# Redesigning a minibinder for rubrerythrin

The target was a bacterial rubrerythrin.

Target sequence: MPIVFNAAEAFEMAQQIERNGARFYRKAADSNPAEASFLRQLADQEDEHLATFTELKNALPDRASESTAHDPDGEGSLYLQAIASGYVFDPKRDPSAILAGNETFQQIATTAIGLEKDSIVFYSGLKIVTLQQLGRDKLDLIIAEELQHIAWLSQKLDSK

Starting binder: SPIPSPLAVFVIRFLSEILIIYKEANTEQGKKIIKEAREYLEEIRPYFGNEEDKELIRELLRKA

Predicted structure:
Amino acid sequence: MPIVFNAAEAFEMAQQIERNGARFYRKAADSNPAEASFLRQLADQEDEHLATFTELKNALPDRASESTAHDPDGEGSLYLQAIASGYVFDPKRDPSAILAGNETFQQIATTAIGLEKDSIVFYSGLKIVTLQQLGRDKLDLIIAEELQHIAWLSQKLDSK
Amino acid sequence: SPIPSPLAVFVIRFLSEILIIYKEANTEQGKKIIKEAREYLEEIRPYFGNEEDKELIRELLRKA
């Protein structure tokens, strides 16, 4: 099903990505006492990103929530789908739902790195159209922080 | 290298919507956003992969 696209919906997708990420990290922390403080720190940073995307969405005029970009063949949505995972475009797919509660940290970190990569791909695609006046600098900072999450997760995997 | 067709559609439709939204708002901040959007469209226009997309950008710029 093609995604109906407008400026407010682009930022709403980002909000959902961050909300799901925070939920994933907190659920992982609940079942991994040794790494719980680290995983909750990542969740807290996802909450900060959610607040940032909320600010960016709320700065748009009210019309942006009612307007739909005319995308009858879904070609613009195909670009976003090509560069992002199904988790980005399917609000029913919550990555925290795949956690049974008995995963090793290696399994959690490997899944988390994948989610962070998917987020970075989506945000990089969104950045192409995010003007400076619309918050491109804030989007750059969020991308850098998601890359830092990958680096931290990778370092913990290597130190096993 | 040229911008692929799905990317060109995404860019043109998003920035067209931004131009429409902020032109209707008619605020000083909106005028700054319109100016930036126009400058950015001019900057990226040469990288679109076909002349039809380039002409759509030119028409959008004339109307905005």

Every structure and binding outcome here comes from computer prediction, and none was measured in the lab.

## Step 1: Phe10Leu/Glu36Arg

Phe10, in the binder's first helix, and Glu36, in its second, had no assignable contacts because the starting design lacked a reliable pose. The Phe10Leu/Glu36Arg variant's predicted affinity sank below that of the start. It had no reliable pose either, so contacts could not explain the drop.

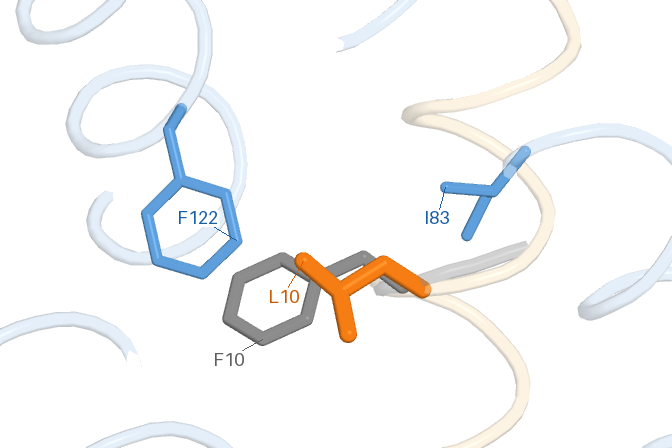
Phe10Leu near target Ile83 and Phe122, with the old binder laid onto the new pose, the old side chain gray, the new one orange and target residues blue. Dashes in these pictures mark polar contacts in a single prediction; the description keeps to bonds found in a majority of the models.

## Step 2: Phe14Trp/Ile21Tyr

These replacements enlarged two first-helix residues with no known partners. Modelled binding worsened. The placement stayed uncertain, and the starting design remained the incumbent, the best so far.

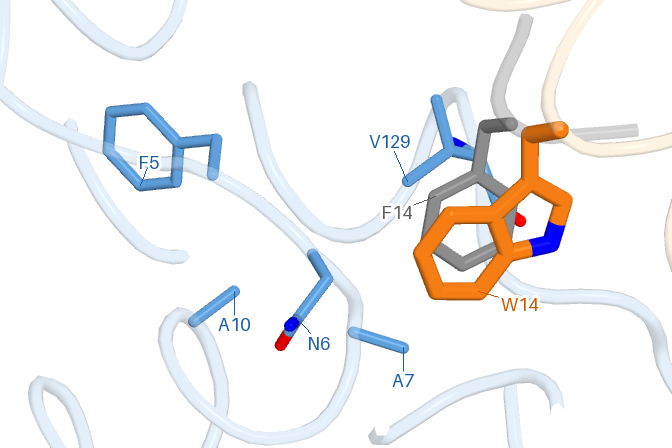
Phe14Trp with target Phe5, Ala7 and Val129.

## Step 3: Pro6Leu/Tyr22Phe

Pro6 and Tyr22 lay toward opposite ends of the first helix, also without established contacts. With both replaced, the target was predicted to find the binder a tighter partner, and the variant became the incumbent.

A credible pose emerged, with Leu6 against target Leu78 and Phe22 against target Leu60, Pro61 and Leu134. Leucine offers greasy surface, and dropping tyrosine's hydroxyl may ease burial in a nonpolar patch. Either could have driven the gain.

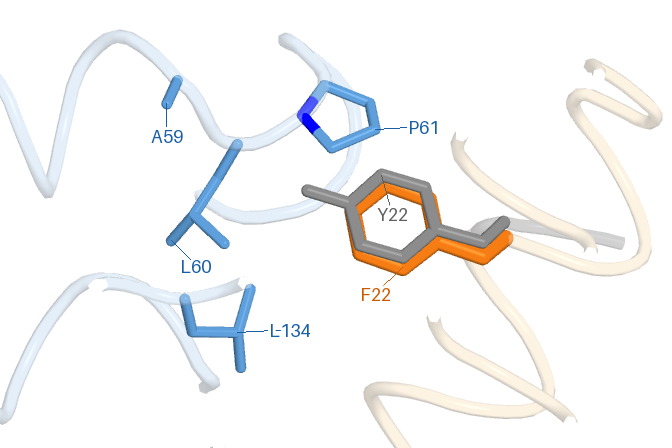
Tyr22Phe with target Leu60, Pro61 and Leu134.

## Step 4: Glu17Gln

The binder's Glu17, midway along the first helix, rested on target Ala7. Removing its charge was binding-neutral in the prediction, and the incumbent stayed.

Gln17 kept that contact and added target Ala69. Elsewhere the binder picked up contacts with target Pro61 and Gln133, while its Tyr40 left target Ile128. The negative charge appeared dispensable.

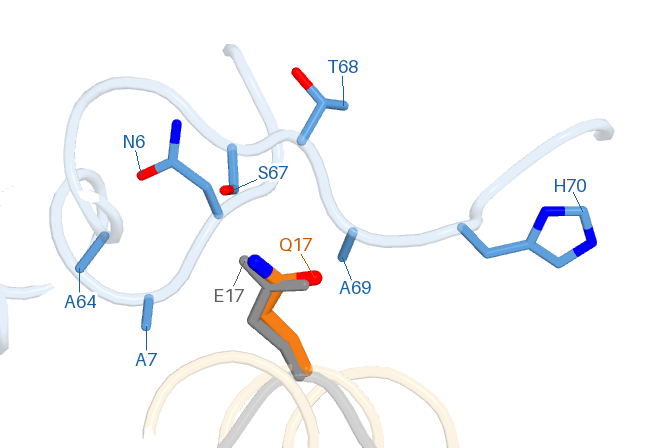
Glu17Gln with target Asn6, Ala7 and Ala69.

## Step 5: Arg13Ala

The binder's Arg13 leaned on target Phe5 and formed a salt bridge with target Asp71. As far as computed binding went, Arg13Ala was beneficial, and it was kept.

Ala13 still touched Phe5. The binder's Glu17 gained a hydrogen bond to the backbone of target Ala7, and its Ala25 reached target Pro61, though Tyr40 lost target Ile128. A small side chain probably let the helix settle better, outweighing the lost salt bridge.

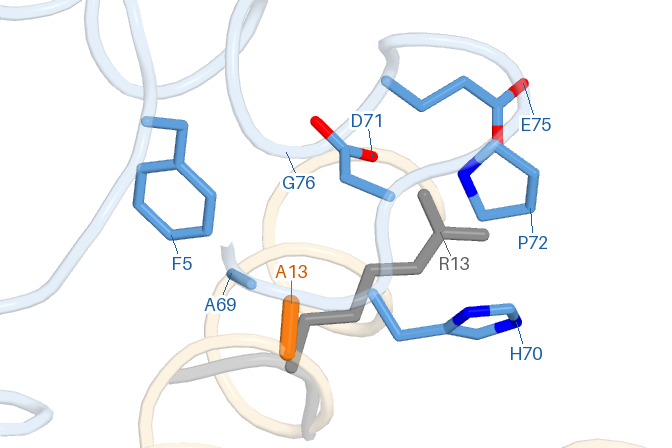
Arg13Ala with target Phe5 and Asp71.

## Step 6: Phe10Gln/Glu17Trp/Glu36Leu

The binder's Phe10 nestled among target Phe5, Gly76, Tyr79, Leu80 and Val129. Its Glu17 hydrogen-bonded to target Ser67 and the Ala7 backbone, and its Glu36 to the backbone of target Gln132 and Gln133. The triple variant's predicted affinity fell far below the incumbent's.

No dependable pose remained. A polar group in a greasy pocket and two hydrophobes in place of hydrogen-bond acceptors were all plausible causes.

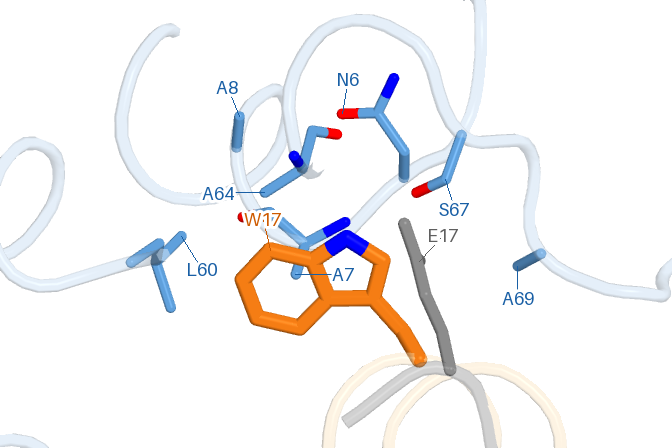
Glu17Trp laid onto the earlier pose, with target Asn6, Ala7 and Ser67.

## Step 7: Leu6Phe/Leu7Glu

Early in the first helix, Leu6 touched target Glu75 and Tyr79, and Leu7 touched target Tyr79 and Ile128. Modelled binding worsened with this pair, which was dropped.

Both new residues kept those partners, and Phe6 added target Leu78, but the binder's Ala13 lost target Phe5 and its Phe22 lost target Leu134. A charge against nonpolar neighbours may have been costly, or the larger ring may have shifted the helix.

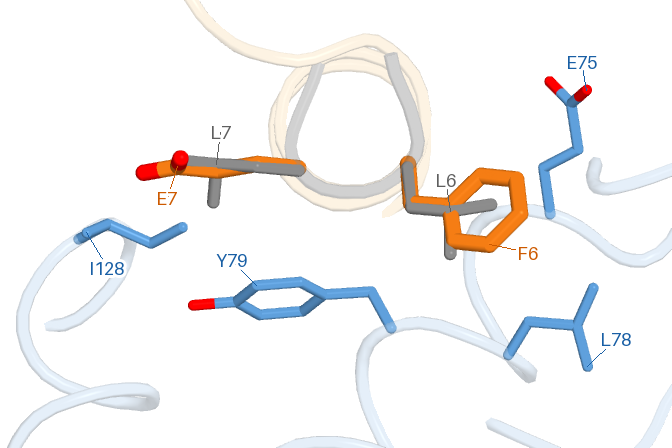
Leu6Phe/Leu7Glu with target Glu75, Leu78, Tyr79 and Ile128.

## Step 8: Leu7Phe/Phe10Arg/Ile33Tyr

The binder's Leu7 and Phe10 flanked target Tyr79, while Ile33, in the second helix, lay against target Gln133 and Leu134. With all three replaced, the binder was predicted to be a far looser partner.

It no longer docked convincingly. Arginine in Phe10's hydrophobic pocket was a likely culprit, although the two new rings could also have crowded the interface.

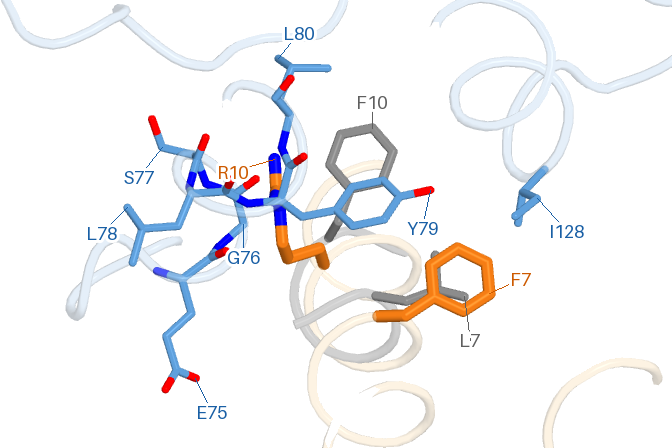
Phe10Arg and Leu7Phe laid onto the earlier pose, with target Tyr79, Leu80 and Ile128.

## Step 9: Phe14Ala/Phe22Tyr

The binder's Phe14 covered target Phe5, Ala7 and Val129, and its Phe22 met target Leu60, Pro61 and Leu134. Phe14Ala/Phe22Tyr was a large loss for predicted binding.

The pose became uncertain. Alanine presumably left a cavity, while tyrosine brought a hydroxyl back to a greasy patch. Their separate costs were unknown.

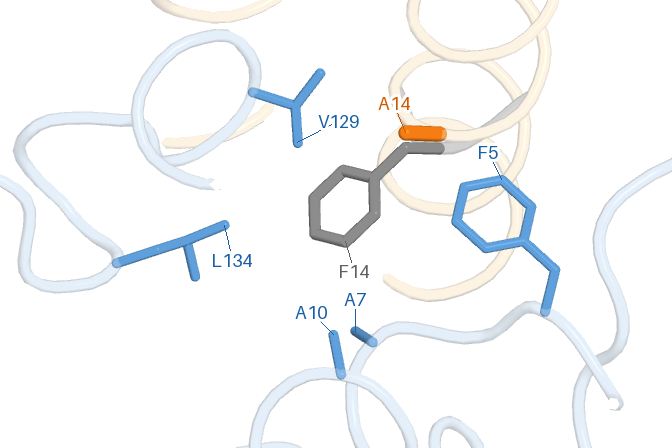
Phe14Ala with target Phe5, Ala7, Val129 and Leu134.

## Step 10: Gln29Lys/Ile33Val/Leu56Tyr

The binder's Gln29 hydrogen-bonded to target Gln133, Ile33 touched target Gln133 and Leu134, and Leu56, in the third helix, had no consistent partner. For modelled binding the combination was beneficial, and it became the incumbent.

Lys29 only grazed target Ala59 and Gln133, Val33 kept isoleucine's partners, and Tyr56 reached target His70. That new aromatic contact may have helped by bringing in the third helix, but it was not tested alone.

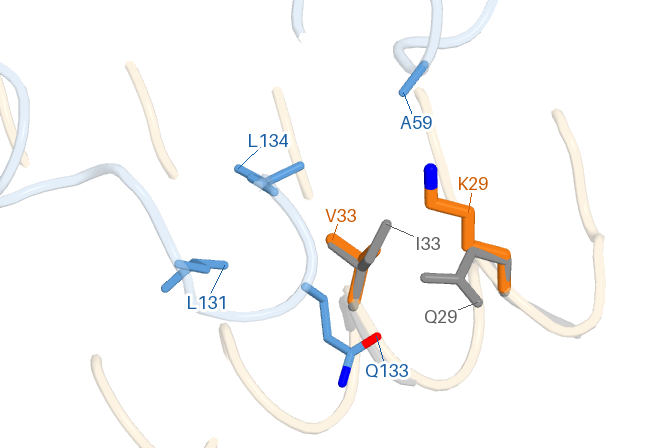
Ile33Val and Gln29Lys with target Ala59, Gln133 and Leu134.

## Step 11: Ile18Lys/Val33Lys

The binder's Ile18 and Val33 converged on target Leu134 from different helices. The double lysine variant's expected affinity dropped far below the incumbent's.

No trustworthy pose survived. Two charges around a leucine would be expensive to bury and might also disturb the packing between the binder's helices.

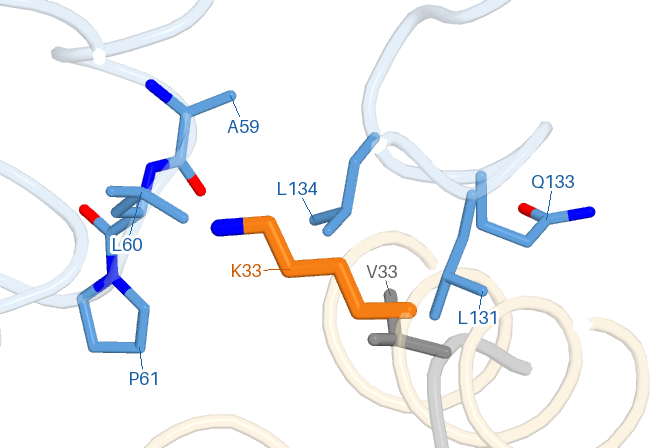
Val33Lys laid onto the earlier pose, with target Leu131, Gln133 and Leu134.

## Step 12: Glu24Tyr

The binder's Glu24, late in the first helix, merely brushed target Arg63. With tyrosine there, computed binding worsened sharply.

The variant could not be placed reliably, which so faint a contact did not readily explain. Lost attraction to the arginine or the ring's bulk may have mattered.

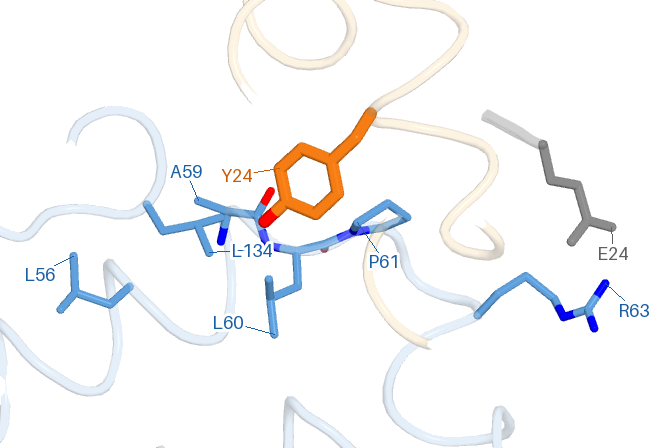
Glu24Tyr laid onto the earlier pose, with target Leu60, Pro61 and Arg63.

## Step 13: Ser5Pro/Val9Gly

At the start of the first helix, Ser5 skimmed target Glu75 and Val9 pressed against it. With these replacements the target was predicted to find a tighter partner, and both were carried forward.

Pro5 and Gly9 made only glancing contacts, but the binder's Ala13 gained target Asp71, Phe14 gained target Leu134, and Ile21 gained target Arg63. Removing valine's bulk may have let the helix lie closer, while proline often suits a helix's first turn.

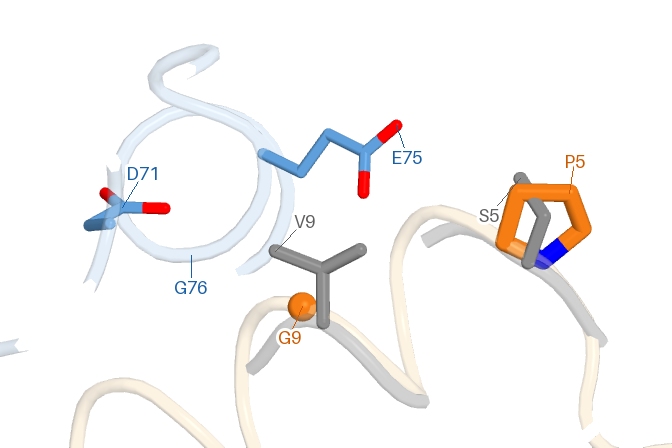
Val9Gly and Ser5Pro with target Asp71, Glu75 and Gly76.

## Step 14: Glu17Gln/Glu52Arg

The binder's Glu17 now formed a salt bridge with target Arg63 as well as bonding to the target's Ala7 backbone. Glu52, in the third helix, had no lasting contact. The pair was predicted to be binding-neutral and was not adopted.

Gln17 traded the salt bridge for hydrogen bonds to target Thr68 and the backbone of Arg63, Ala64 and Glu66. Arg52 paired with target Asp73. Exposed polar contacts compete with water, which may be why these bought nothing.

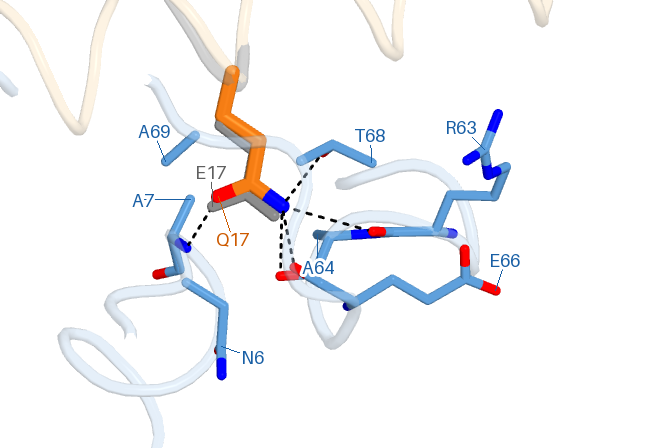
Glu17Gln with target Ala7, Arg63, Ala64, Glu66 and Thr68.

## Step 15: Leu7Lys/Glu36Arg/Ala37Val

The binder's Leu7 lay on target Tyr79 and Ile128, Glu36 bonded to the backbone of target Gln132 and Gln133, and Ala37 grazed target Leu131. As far as predicted binding went, the set was detrimental, and the incumbent stood.

Lys7 kept leucine's partners and Val37 settled against Leu131, but Arg36 lost both hydrogen bonds. The binder's Phe14 and Ile18 also left target Leu134. Arginine cannot accept backbone hydrogen bonds as glutamate does, a possible cause both here and in step 1.

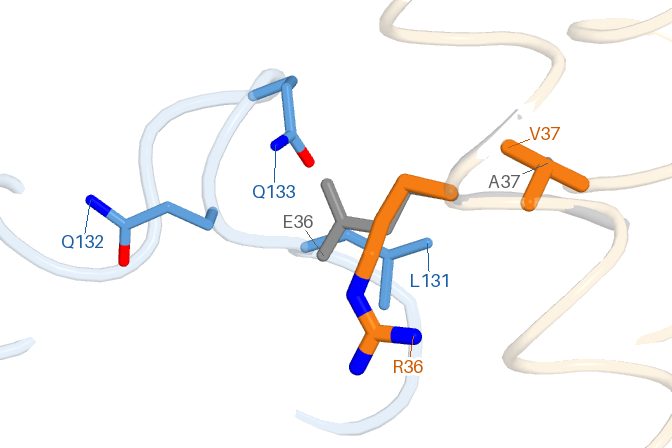
Glu36Arg and Ala37Val with target Leu131, Gln132 and Gln133.

## Step 16: Pro5Leu/Ala13Val

The binder's Pro5 scarcely met target Glu75, while its Ala13 fitted against target Phe5 and Asp71. This variant's modelled affinity sank far below the incumbent's.

The pose was no longer dependable. Branched valine may have been awkward in alanine's space, and losing proline may have altered the start of the helix.

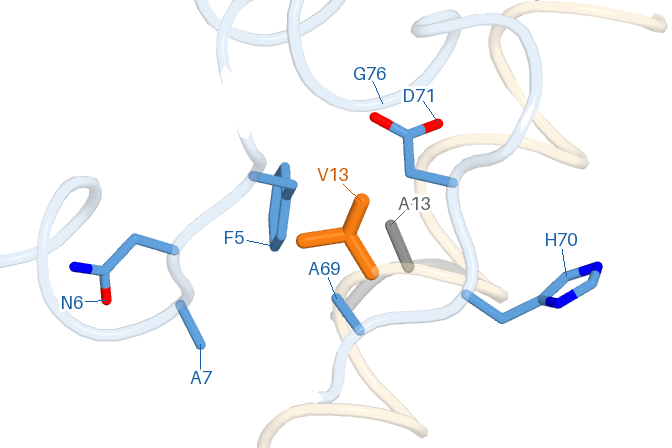
Ala13Val laid onto the earlier pose, with target Phe5, His70 and Asp71.

## Step 17: Phe10Tyr/Ala13Val

The binder's Phe10, in its hydrophobic pocket, shared target Phe5 with Ala13. When both were enlarged, predicted binding worsened, and the variant was set aside.

Each kept its other partners, but neither reached Phe5. The added hydroxyl or valine's branch may have nudged the helix away. Since this variant still docked, Val13 did not invariably abolish the pose.

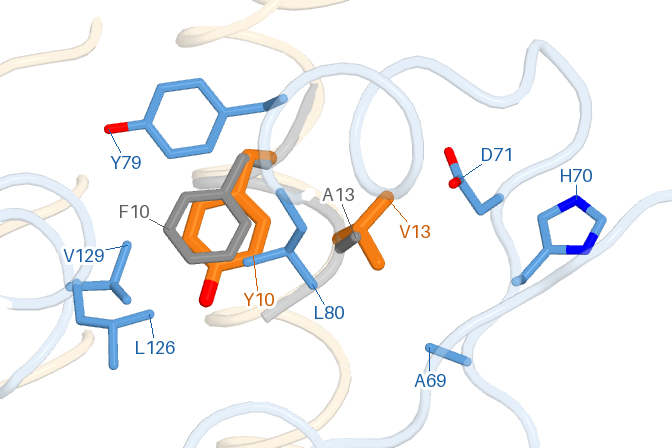
Phe10Tyr/Ala13Val with target Asp71, Tyr79, Leu80 and Val129.

## Step 18: Ala13Lys/Glu17Leu

One turn apart on the binder, Ala13 touched target Phe5 and Asp71, and Glu17 engaged target Ala7, Arg63 and Ala69. With lysine and leucine installed, the binder was expected to be a much looser partner.

No credible pose was found. Lysine restored the kind of bulk removed in step 5, and leucine could make none of glutamate's side-chain hydrogen bonds, so either may have hurt.

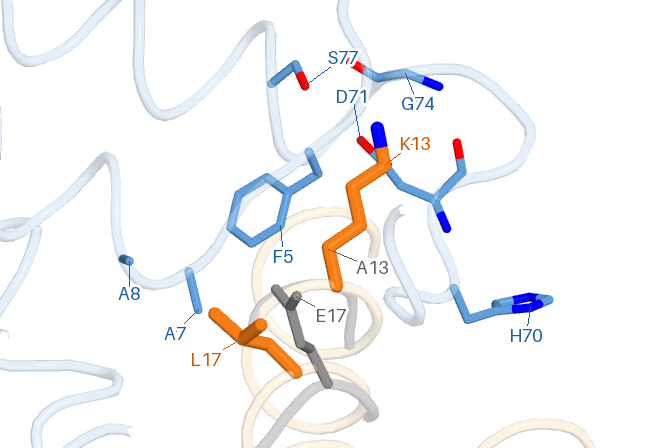
Glu17Leu and Ala13Lys laid onto the earlier pose, with target Phe5, Ala7 and Asp71.

## Step 19: Glu17Gln

This replacement again altered the binder's Glu17, with its bond to the target's Ala7 backbone and salt bridge to target Arg63. On its own it was binding-neutral in the model, so glutamate stayed.

Gln17 made the same hydrogen bonds as in step 14, suggesting that they compensated for the salt bridge and that Arg52 had added little.

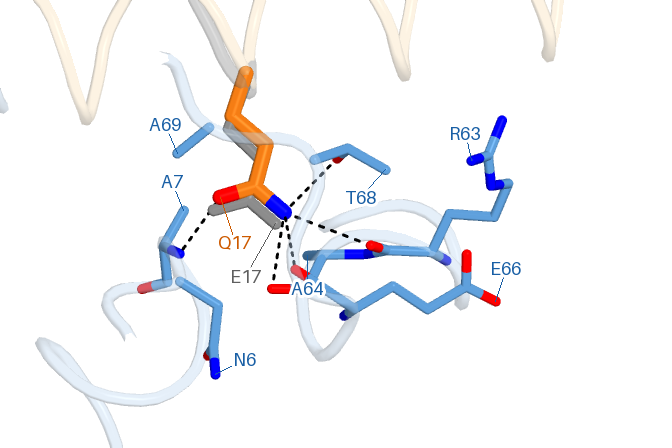
Glu17Gln with target Asn6, Ala7, Arg63 and Thr68.

## What the predictions favor

The best design came from step 13 and carried Ser5Pro/Pro6Leu/Val9Gly/Arg13Ala/Tyr22Phe/Gln29Lys/Ile33Val/Leu56Tyr. It had a confidently modelled interface and far better predicted binding than the start.

Final binder: SPIPPLLAGFVIAFLSEILIIFKEANTEKGKKVIKEAREYLEEIRPYFGNEEDKEYIRELLRKA

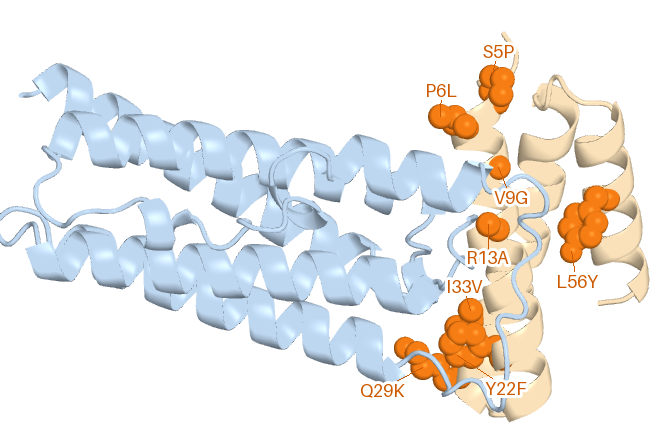
The final complex, with the target pale blue, the binder pale orange and side chains that differ from the start shown as orange spheres.

The predictions favored a hydrophobic face along the binder's first helix. Leu6 and Leu7 flanked target Tyr79, Phe10 and Phe14 covered target Phe5 and Val129, and Ile18 and Phe22 joined the second helix's Val33 around target Leu134. Small residues were favored at binder positions 9 and 13, facing target Asp71 to Gly76, with the clearest evidence for Ala13.

Polar side chains had specific jobs. Binder position 17 took glutamate or glutamine, both able to bond to the target's backbone, and Glu36 held the backbone of target Gln132 and Gln133. At the edges, the binder's Tyr40 bonded to the backbone of target Ile128, and its Tyr56 rested on target His70.

The predictions argued against charged or polar replacements on the hydrophobic face, shrinking Phe14, enlarging Ala13, large hydrophobes at 17, giving up Glu36, and tyrosine at 24. Most of these warnings came from combined replacements, so they are less certain for any one position.